Designing an antibody Fv against a Ruegeria integrase

The target was an integrase from Ruegeria, possibly a single domain of it: MTEHHETSAHYKRVLFTLGRYRVAVCKDDLQWLFQQRVTVRTCAGARWRNLGYCTTRNALLRFQHRFLGVSSPELAALPDTFKAGGWN

The starting Fv, numbered sequentially along each chain, was: VH: QVQLQQSGAELVRPGASVTLSCKASGYDFDYGLIHWVKQTPVHGLEWIGTILKLYQGSAYNQKFKGKAILTAGKSSSTAYMELRSLTSEDSAVYYCTGEDYPEYYWGQGTLVTVSA VL: DVVMTQTPLSLPVSLGDQASISCRSSQSLRYGDGVNFLHWYLQKPGQSPNLLIYKASNLASGVPDRFSGSGSGTDFTLKISRVEAEDLGVYFCSQYLHSPETFGGGTKLEIK

Computed backbone of the complex, before any changes:
């Protein structure tokens, strides 16, 4: 099981999860991913499907609204546009 | 094993400020969110806000905006909450929490007592 | 804000009894595909809250199967099939779908 695969249940760069959806940082540190949990048949956990690739918070908000129909405070903690590596 | 270790009890005077800390171990704090929650007998549990260490970004319950300031250490697994301009209404137990879906972890709480 | 209303406020029991706690939200907690974002916590005396049930019906790790959760939308129930001494304390429901996140007022499970 590799923790670096973006669709893995064990992917480390997950910012937050809402129900069957999560927001993560892509493996190349270039954009945010809006992902959906899909059913798995193994004990390794869920797999995730990429629904969107976003460089702005507004794009993530549109995905959240489309798929969840609600807003949440987690997106307010993100900058307006994607930033590579939050630590220098 | 995930552990959130909070700083010790504080006895402070009205008008002062205090900074509480929450140190994570066994939890990938860089990418996950840390939430802060206030508990009083009168109001029960109230969400204060959320800090994301990766971007030093925060989101607040409007009720606590201006009262609480959330930050995180750059090179440590520690989140901080400063409570400003303390009054007796700020006397409470304050918790930090972290999510490693589907698990949710709570620190042990920090008692803040504001007394003249 | 979403108001979370728990009943009863106090639930006296004998050990071995079945217990049932209700939580109502002022807005639906259901996501588009039917997932409900309601959690149950237990706060034992002198301790912080601990997660019991996530997404209305899923037991958290290490939680015994005498606990169960049910409900959807705005009406949710937590049940304990056989109360043990370690189950005593205050139970809270919470919602994490609508900003700000909000909690029920609590239900104290205590020996009568």
């Amino acid at each position: 099981m590799t923790e670096h695969h973006e669709t893995s249940a064990h992917y480390k760069r997950v910012l937050f999860t809402l129900g069957r959806y999560r927001v993560a940082v892509c493996k190349d540190d270039l954009q945010w991913l809006f992902q959906q949990r899909v059913t798995v048949r193994t004990c390794a956990g869920a797999r995730w499907r990429n629904l969107g690739y976003c460089t702005t918070r507004n794009a993530l908000l549109r995905f959240q609204h489309r798929f969840l129909g609600v807003s949440s405070p987690e997106l307010a903690a993100l900058p307006d546009t994607f930033k590579a590596g939050g630590w220098n | 094993q995930v552990q959130l270790q909070q700083s010790g009890a504080e006895l402070v005077r009205p008008g002062a400020s205090v900074t509480l800390s929450c140190k994570a171990s066994g939890y990938d704090f860089d990418y996950g969110l840390i939430h802060w929650v206030k508990q009083t007998p009168v109001h029960g549990l109230e969400w204060i806000g959320t800090i994301l260490k990766l971007y030093q970004g925060s989101a607040y319950n409007q009720k606590f905006k201006g009262k609480a300031i959330l930050t995180a250490g750059k090179s440590s697994s520690t989140a901080y909450m400063e409570l400003r301009s303390l009054t007796s209404e700020d006397s409470a137990v304050y918790y930090c929490t972290g999510e490693d879906y589907p698990e949710y972890y709570w620190g042990q709480g920090t008692l803040v007592t504001v007394s003249a | 804000d979403v108001v979370m209303t728990q009943t009863p406020l106090s639930l006296p029991v004998s050990l071995g009894d079945q217990a049932s706690i209700s939580c109502r939200s002022s807005q639906s907690l259901r996501y588009g595909d039917g997932v409900n974002f309601l959690h149950w916590y237990l706060q034992k005396p002198g301790q912080s809250p601990n997660l019991l049930i996530y997404k209305a019906s899923n037991l958290a790790s290490g939680v015994p199967d005498r606990f169960s959760g049910s409900g959807s939308g705005t009406d949710f129930t937590l049940k304990i099939s056989r109360v043990e001494a370690e189950d005593l304390g205050v139970y809270f429901c919470s919602q994490y779908l609508h900003s700000p996140e909000t909690f029920g007022g609590g239900t104290k499970l205590e020996i009568k």

All structures and binding effects described here were computed, and none were measured.

The first design combined heavy p.Tyr31Asn / light p.Leu97Phe. The tyrosine had rested against target Arg13, Leu15 and Val25, and the leucine against target Val70. Predicted binding was reduced, so the starting Fv remained the incumbent, the best design so far. The variant could not be placed reliably, and neither substitution could be blamed alone.

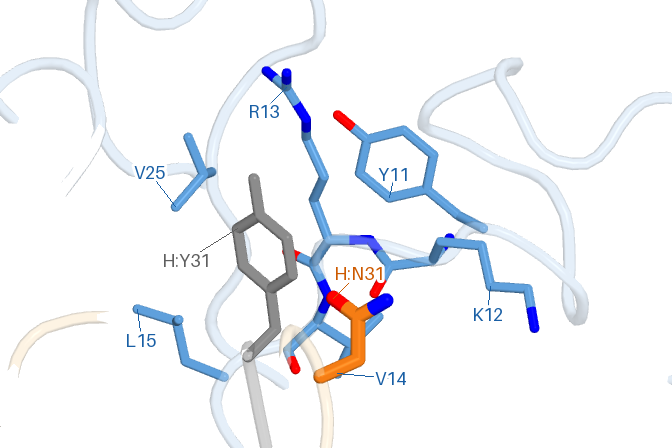
Heavy p.Tyr31Asn is overlaid on the earlier pose near target Arg13, Leu15 and Val25, with the old side chain gray, the new one orange and target residues blue. Throughout, dashed lines are the polar contacts of just the one model drawn; some don't hold up in repeat predictions, and the text doesn't count them.

Next came heavy p.Leu54Lys / p.Gln56Gly. Leu54 had touched target Gly85, while Gln56 had no steady partner. The complex was predicted to bind less tightly than the incumbent. Its geometry was uncertain, but either an added charge or a floppier loop could have hurt.

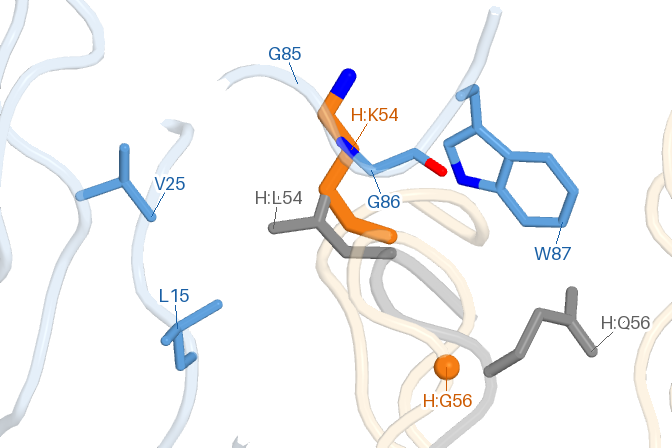
Heavy p.Leu54Lys / p.Gln56Gly is overlaid on the earlier pose near target Gly85, Gly86 and Trp87.

Heavy p.Gly32Phe / p.Gly57Arg gave side chains to two glycines, the first grazing target Val14 and Leu15, the second target Ala77. Modelled engagement of the target waned. No dependable structure emerged, so crowding at either site was only a guess.

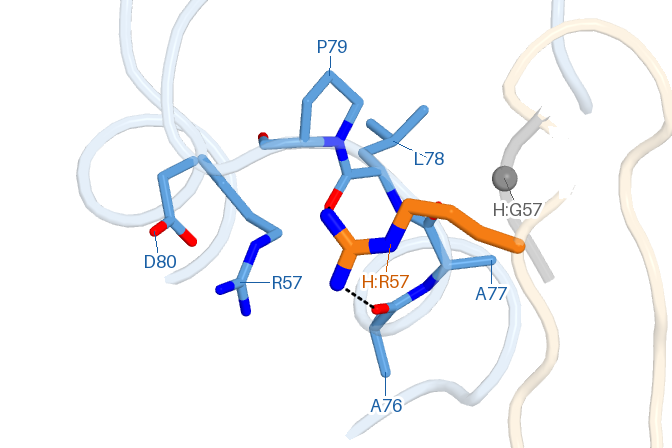
Heavy p.Gly57Arg is shown with target Ala77, Leu78 and Pro79.

Light p.Asp33His replaced an aspartate lying against target Arg20. The predicted outcome was a loss of binding. The histidine's contacts were unresolved, but a mostly neutral ring would probably have given up the attraction between an acid and the positive arginine.

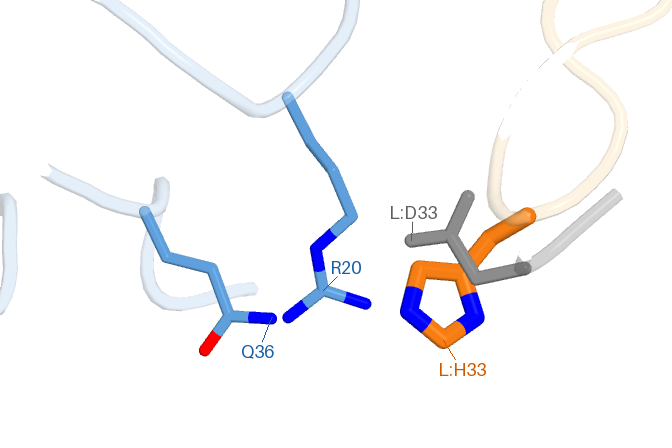
Light p.Asp33His is shown with target Arg20 and Gln36.

Heavy p.Asp28Pro changed a residue that only brushed target Lys12. The substitution was predicted to impair binding. There was no trustworthy pose to explain why, although proline both removes a charge and restricts the backbone.

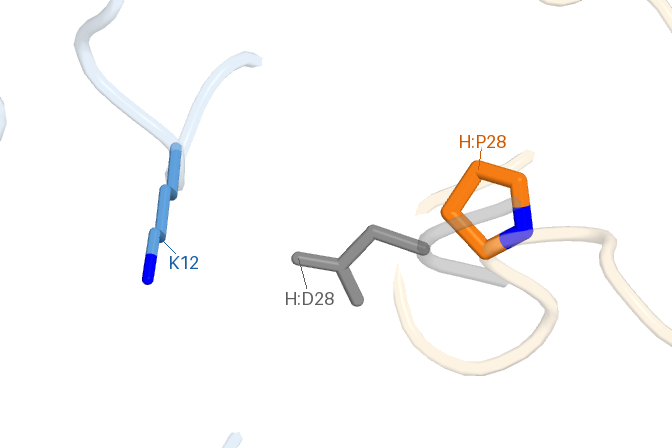
Heavy p.Asp28Pro is shown with target Lys12.

Light p.Leu97Ile reshaped the side chain touching target Val70. The modelled association was stronger, and this design became the incumbent. Ile97 kept Val70 and added target Leu18. Elsewhere, light Tyr31 gained Val70 and heavy Tyr55 lost target Lys83. Branching closer to the backbone apparently fitted this hydrophobic patch better.

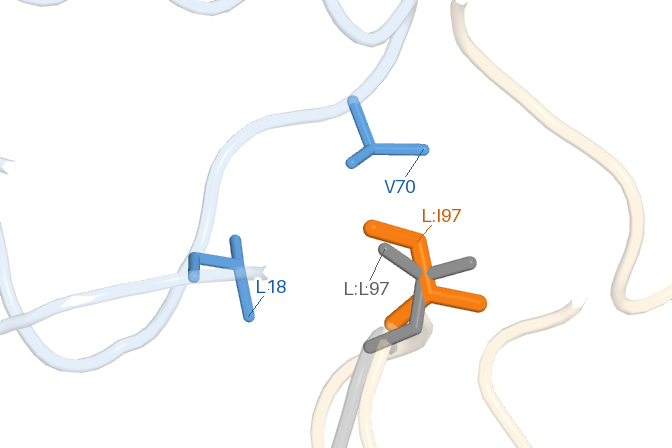
Light p.Leu97Ile is shown with target Leu18 and Val70.

On that background came heavy p.Tyr55Leu / light p.Ile97Met. Tyr55 had contacted target Trp32, Leu78, Pro79, Gly86 and Trp87, with hydrogen bonds to both tryptophans, while Ile97 had spanned target Leu18 and Val70. Predicted binding was sharply reduced. No reliable arrangement was found, though losing such a well-connected aromatic ring was a plausible cause.

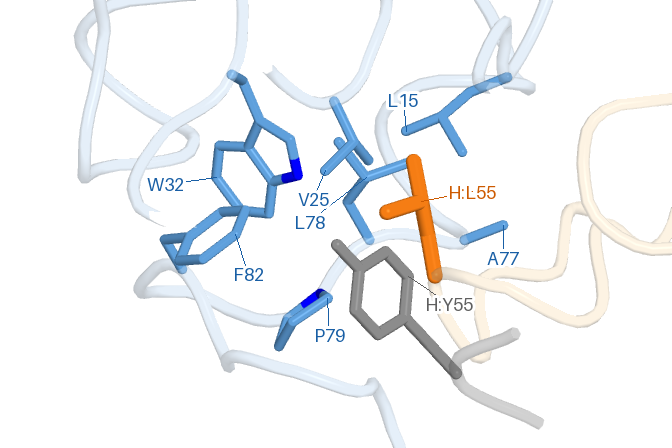
Heavy p.Tyr55Leu is overlaid on the earlier pose near target Trp32, Leu78 and Pro79.

Heavy p.Asp28Leu / p.Tyr55Phe replaced an aspartate with no steady contact and removed the hydroxyl from the tyrosine bonded to target Trp32. The complex was predicted to bind far less tightly than the incumbent. Its pose stayed uncertain. The hydrogen bond may have mattered, but replacing heavy Asp28 had also been unfavorable before.

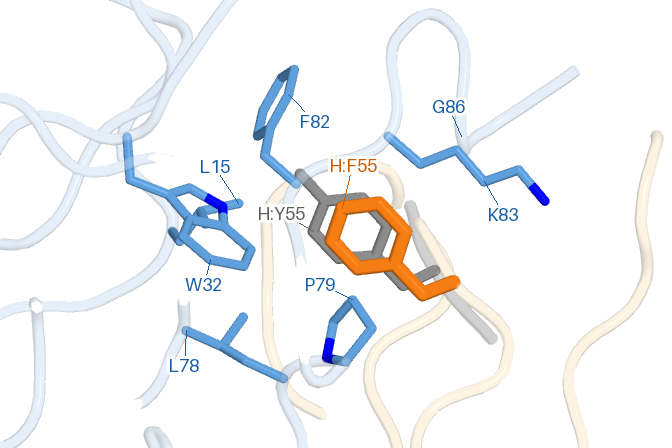
Heavy p.Tyr55Phe is shown with target Trp32, Leu78 and Pro79.

In heavy p.Leu33Gly / p.Glu99His, the leucine had leaned on target Phe16 and Glu74, and the glutamate had skimmed target Phe16 and Thr17. Computed engagement waned. Gly33 held no steady contact, and His99 only grazed Glu74. Heavy Leu52 gained target Leu78, while light Ser99 lost target Pro73. Removing the leucine probably left a gap beside Phe16.

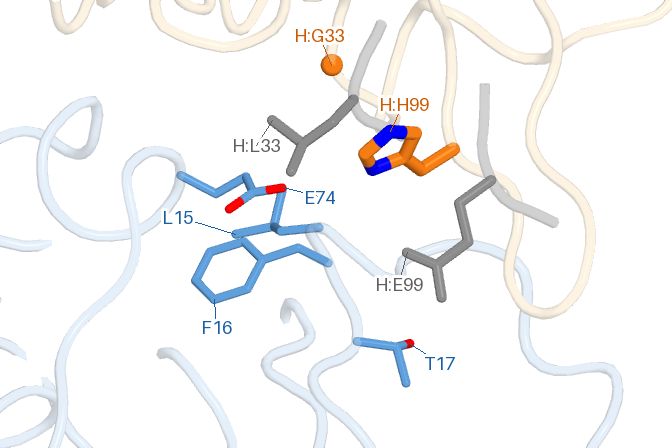
Heavy p.Leu33Gly / p.Glu99His is shown with target Phe16, Thr17 and Glu74.

Heavy p.Leu54Val / p.Asp100Lys followed. In the incumbent, Leu54 touched target Gly86 and shared a backbone hydrogen bond with target Trp87, while Asp100 had no steady partner. The outcome was a predicted gain in binding, and both substitutions were carried forward. Val54 only brushed target Leu15, Gly85 and Trp87, and Lys100 made no lasting contact, so their own contacts did not explain it. The benefit may have been indirect, since heavy Leu52 gained target Leu78 and heavy Tyr55 traded target Gly86 for Leu15 and Lys83.

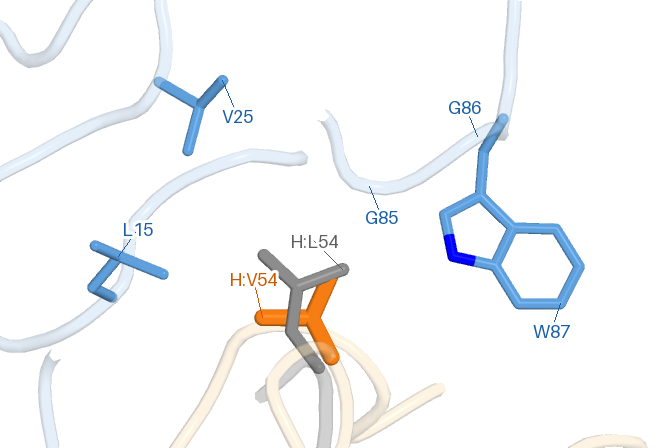
Heavy p.Leu54Val is shown with target Leu15, Gly85, Gly86 and Trp87.

Heavy p.Gly32Asp revisited the glycine at the edge of target Val14 and Leu15. It was predicted to impair binding severely. Asp32 found no steady partner, and heavy Trp47 gained target Pro73, neither of which explained the drop. The loop may need glycine's flexibility, or may lack room for a charged group beside hydrophobic residues.

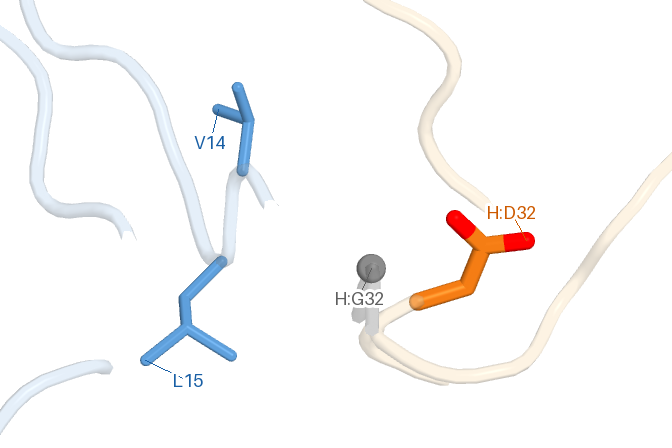
Heavy p.Gly32Asp is shown with target Val14 and Leu15.

Heavy p.Tyr55Trp / p.Gly57Arg enlarged two CDR-H2 residues. Tyr55 had nestled among target Leu15, Trp32, Leu78, Pro79 and Lys83, and Gly57 had grazed target Ala77. The modelled association was much weaker than the incumbent's. Trp55 packed widely but lacked the hydrogen bond to Trp32, while Arg57 bonded to the backbone of Ala77 and Leu78. Heavy Tyr31 lost target Trp87, and heavy Leu52 lost Leu78. The missing bond and disturbed neighbors perhaps outweighed the new contacts.

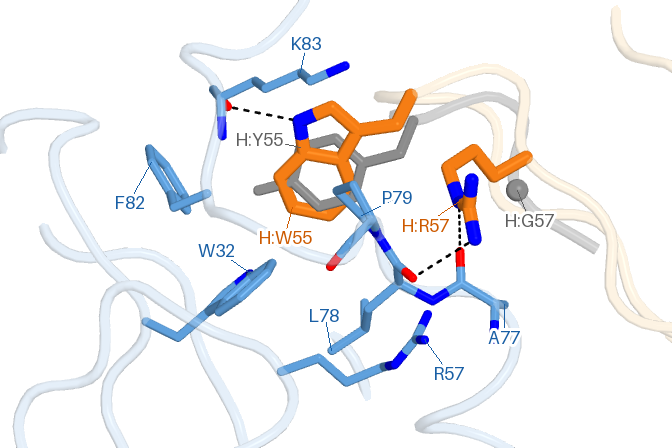
Heavy p.Tyr55Trp / p.Gly57Arg is shown with target Trp32, Ala77, Leu78 and Lys83.

Heavy p.Leu52Phe / p.Gly57Asn altered the same loop, where Leu52 touched target Leu15 and Leu78 and Gly57 lay near target Ala77. Predicted engagement intensified, and this design became the incumbent. Phe52 kept the leucine's partners and added target Phe16 and Ala77. Asn57 hydrogen-bonded to the backbone of Ala77 and Leu78 and reached target Pro79. Other hydrogen bonds shifted too: light Asp33 gained one to target Tyr21, and heavy Tyr101 lost one to target Arg37. Fuller hydrophobic packing and a compact backbone-binding amide may both have helped, though neither was tested alone.

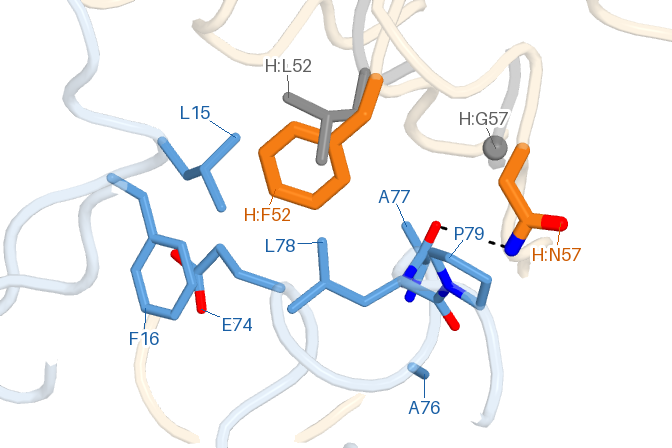
Heavy p.Leu52Phe / p.Gly57Asn is shown with target Leu15, Phe16, Ala77 and Leu78.

Light p.Tyr96Phe / p.Ser99Thr changed CDR-L3 residues resting on target Leu18 and Pro73, respectively. The predicted outcome was no real change in binding, and the incumbent stayed. Phe96 moved onto Pro73, Thr99 only skimmed it, and heavy Leu33 lost target Phe16. Packing seemed to have been redistributed without net benefit.

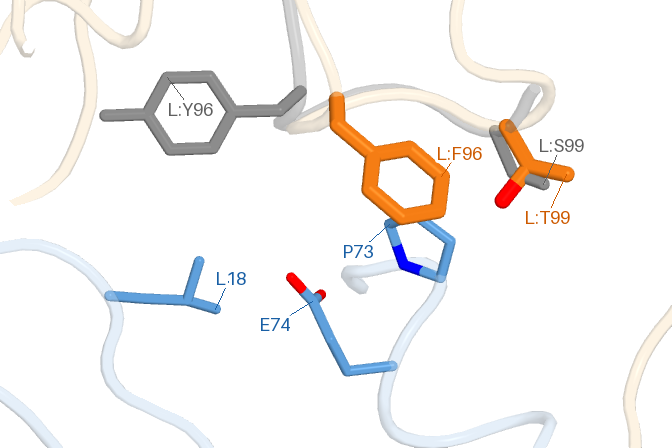
Light p.Tyr96Phe / p.Ser99Thr is shown with target Leu18, Pro73 and Glu74.

Heavy p.Tyr31Phe / p.Phe52Tyr removed one hydroxyl and added another. Tyr31 had touched target Arg13, Leu15 and Val25, and Phe52 target Leu15, Phe16, Ala77 and Leu78. Together they were predicted to impair binding. Phe31 exchanged Leu15 and Val25 for target Trp87. Tyr52 bonded to the backbone of target Glu74 but lost Phe16, as did heavy Leu33. The new hydrogen bond probably did not repay the lost packing.

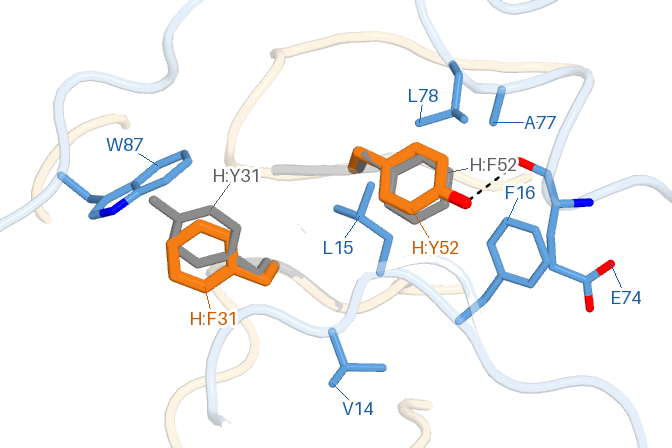
Heavy p.Tyr31Phe / p.Phe52Tyr is shown with target Leu15, Phe16, Glu74 and Trp87.

Light p.Tyr31Gln / p.Tyr96Phe replaced tyrosines lying against target Val70 and Leu18, respectively. The computed association was much weaker than the incumbent's, and the variant had no well-defined placement. Because Phe96 had been tolerated in another pairing, losing the ring at light position 31 was the likelier cause.

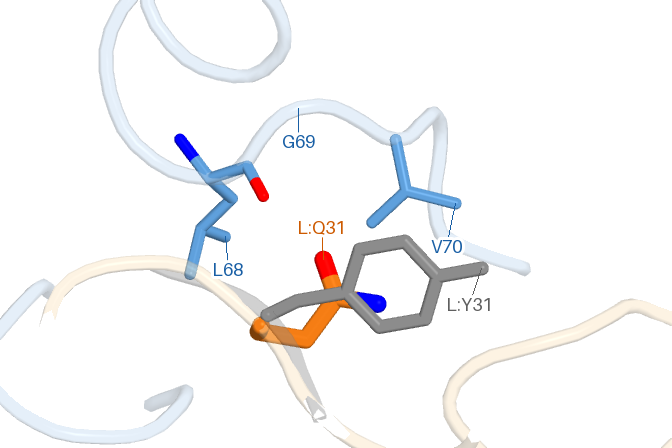
Light p.Tyr31Gln is overlaid on the earlier pose near target Leu68, Gly69 and Val70.

The best design overall carried heavy p.Leu52Phe / p.Leu54Val / p.Gly57Asn / p.Asp100Lys and light p.Leu97Ile. It was predicted to bind far better than the start, with moderate confidence in its modelled interface.

Its sequence was: VH: QVQLQQSGAELVRPGASVTLSCKASGYDFDYGLIHWVKQTPVHGLEWIGTIFKVYQNSAYNQKFKGKAILTAGKSSSTAYMELRSLTSEDSAVYYCTGEKYPEYYWGQGTLVTVSA VL: DVVMTQTPLSLPVSLGDQASISCRSSQSLRYGDGVNFLHWYLQKPGQSPNLLIYKASNLASGVPDRFSGSGSGTDFTLKISRVEAEDLGVYFCSQYIHSPETFGGGTKLEIK

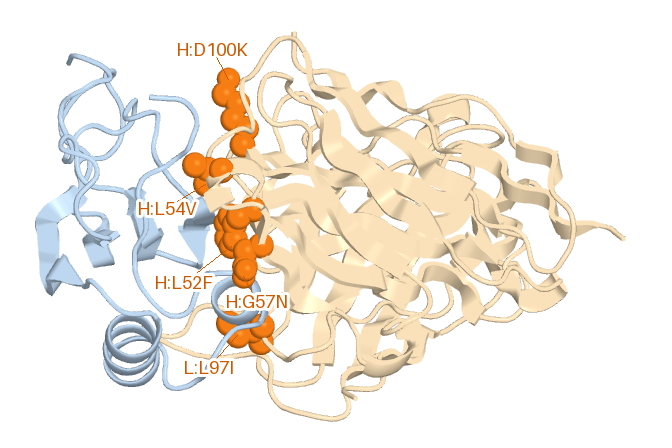
The final complex shows the target in pale blue and the binder in pale orange, with side chains that differ from the start as orange spheres.

The predictions favored a binder that covered this target's hydrophobic residues and added a few well-placed hydrogen bonds. CDR-H2 carried much of the interface, with aromatic Phe52 over target Leu15, Phe16 and Leu78, Tyr55 bonded to target Trp32, and a compact polar Asn57 on the target backbone. Heavy Tyr31 and Leu33 extended the packing, while heavy Val54 and Lys100 were supported only as a pair. On the light chain, the models favored branched Ile97 against target Leu18 and Val70, aromatic Tyr31 on Val70, and acidic Asp33 in a salt bridge with target Arg20.

The predictions argued against replacing heavy Gly32 or Asp28, or removing the charge of light Asp33. Designs that stripped heavy Leu33 or exchanged heavy Tyr55, even for another aromatic residue, also had weaker predicted binding, although each carried a second substitution.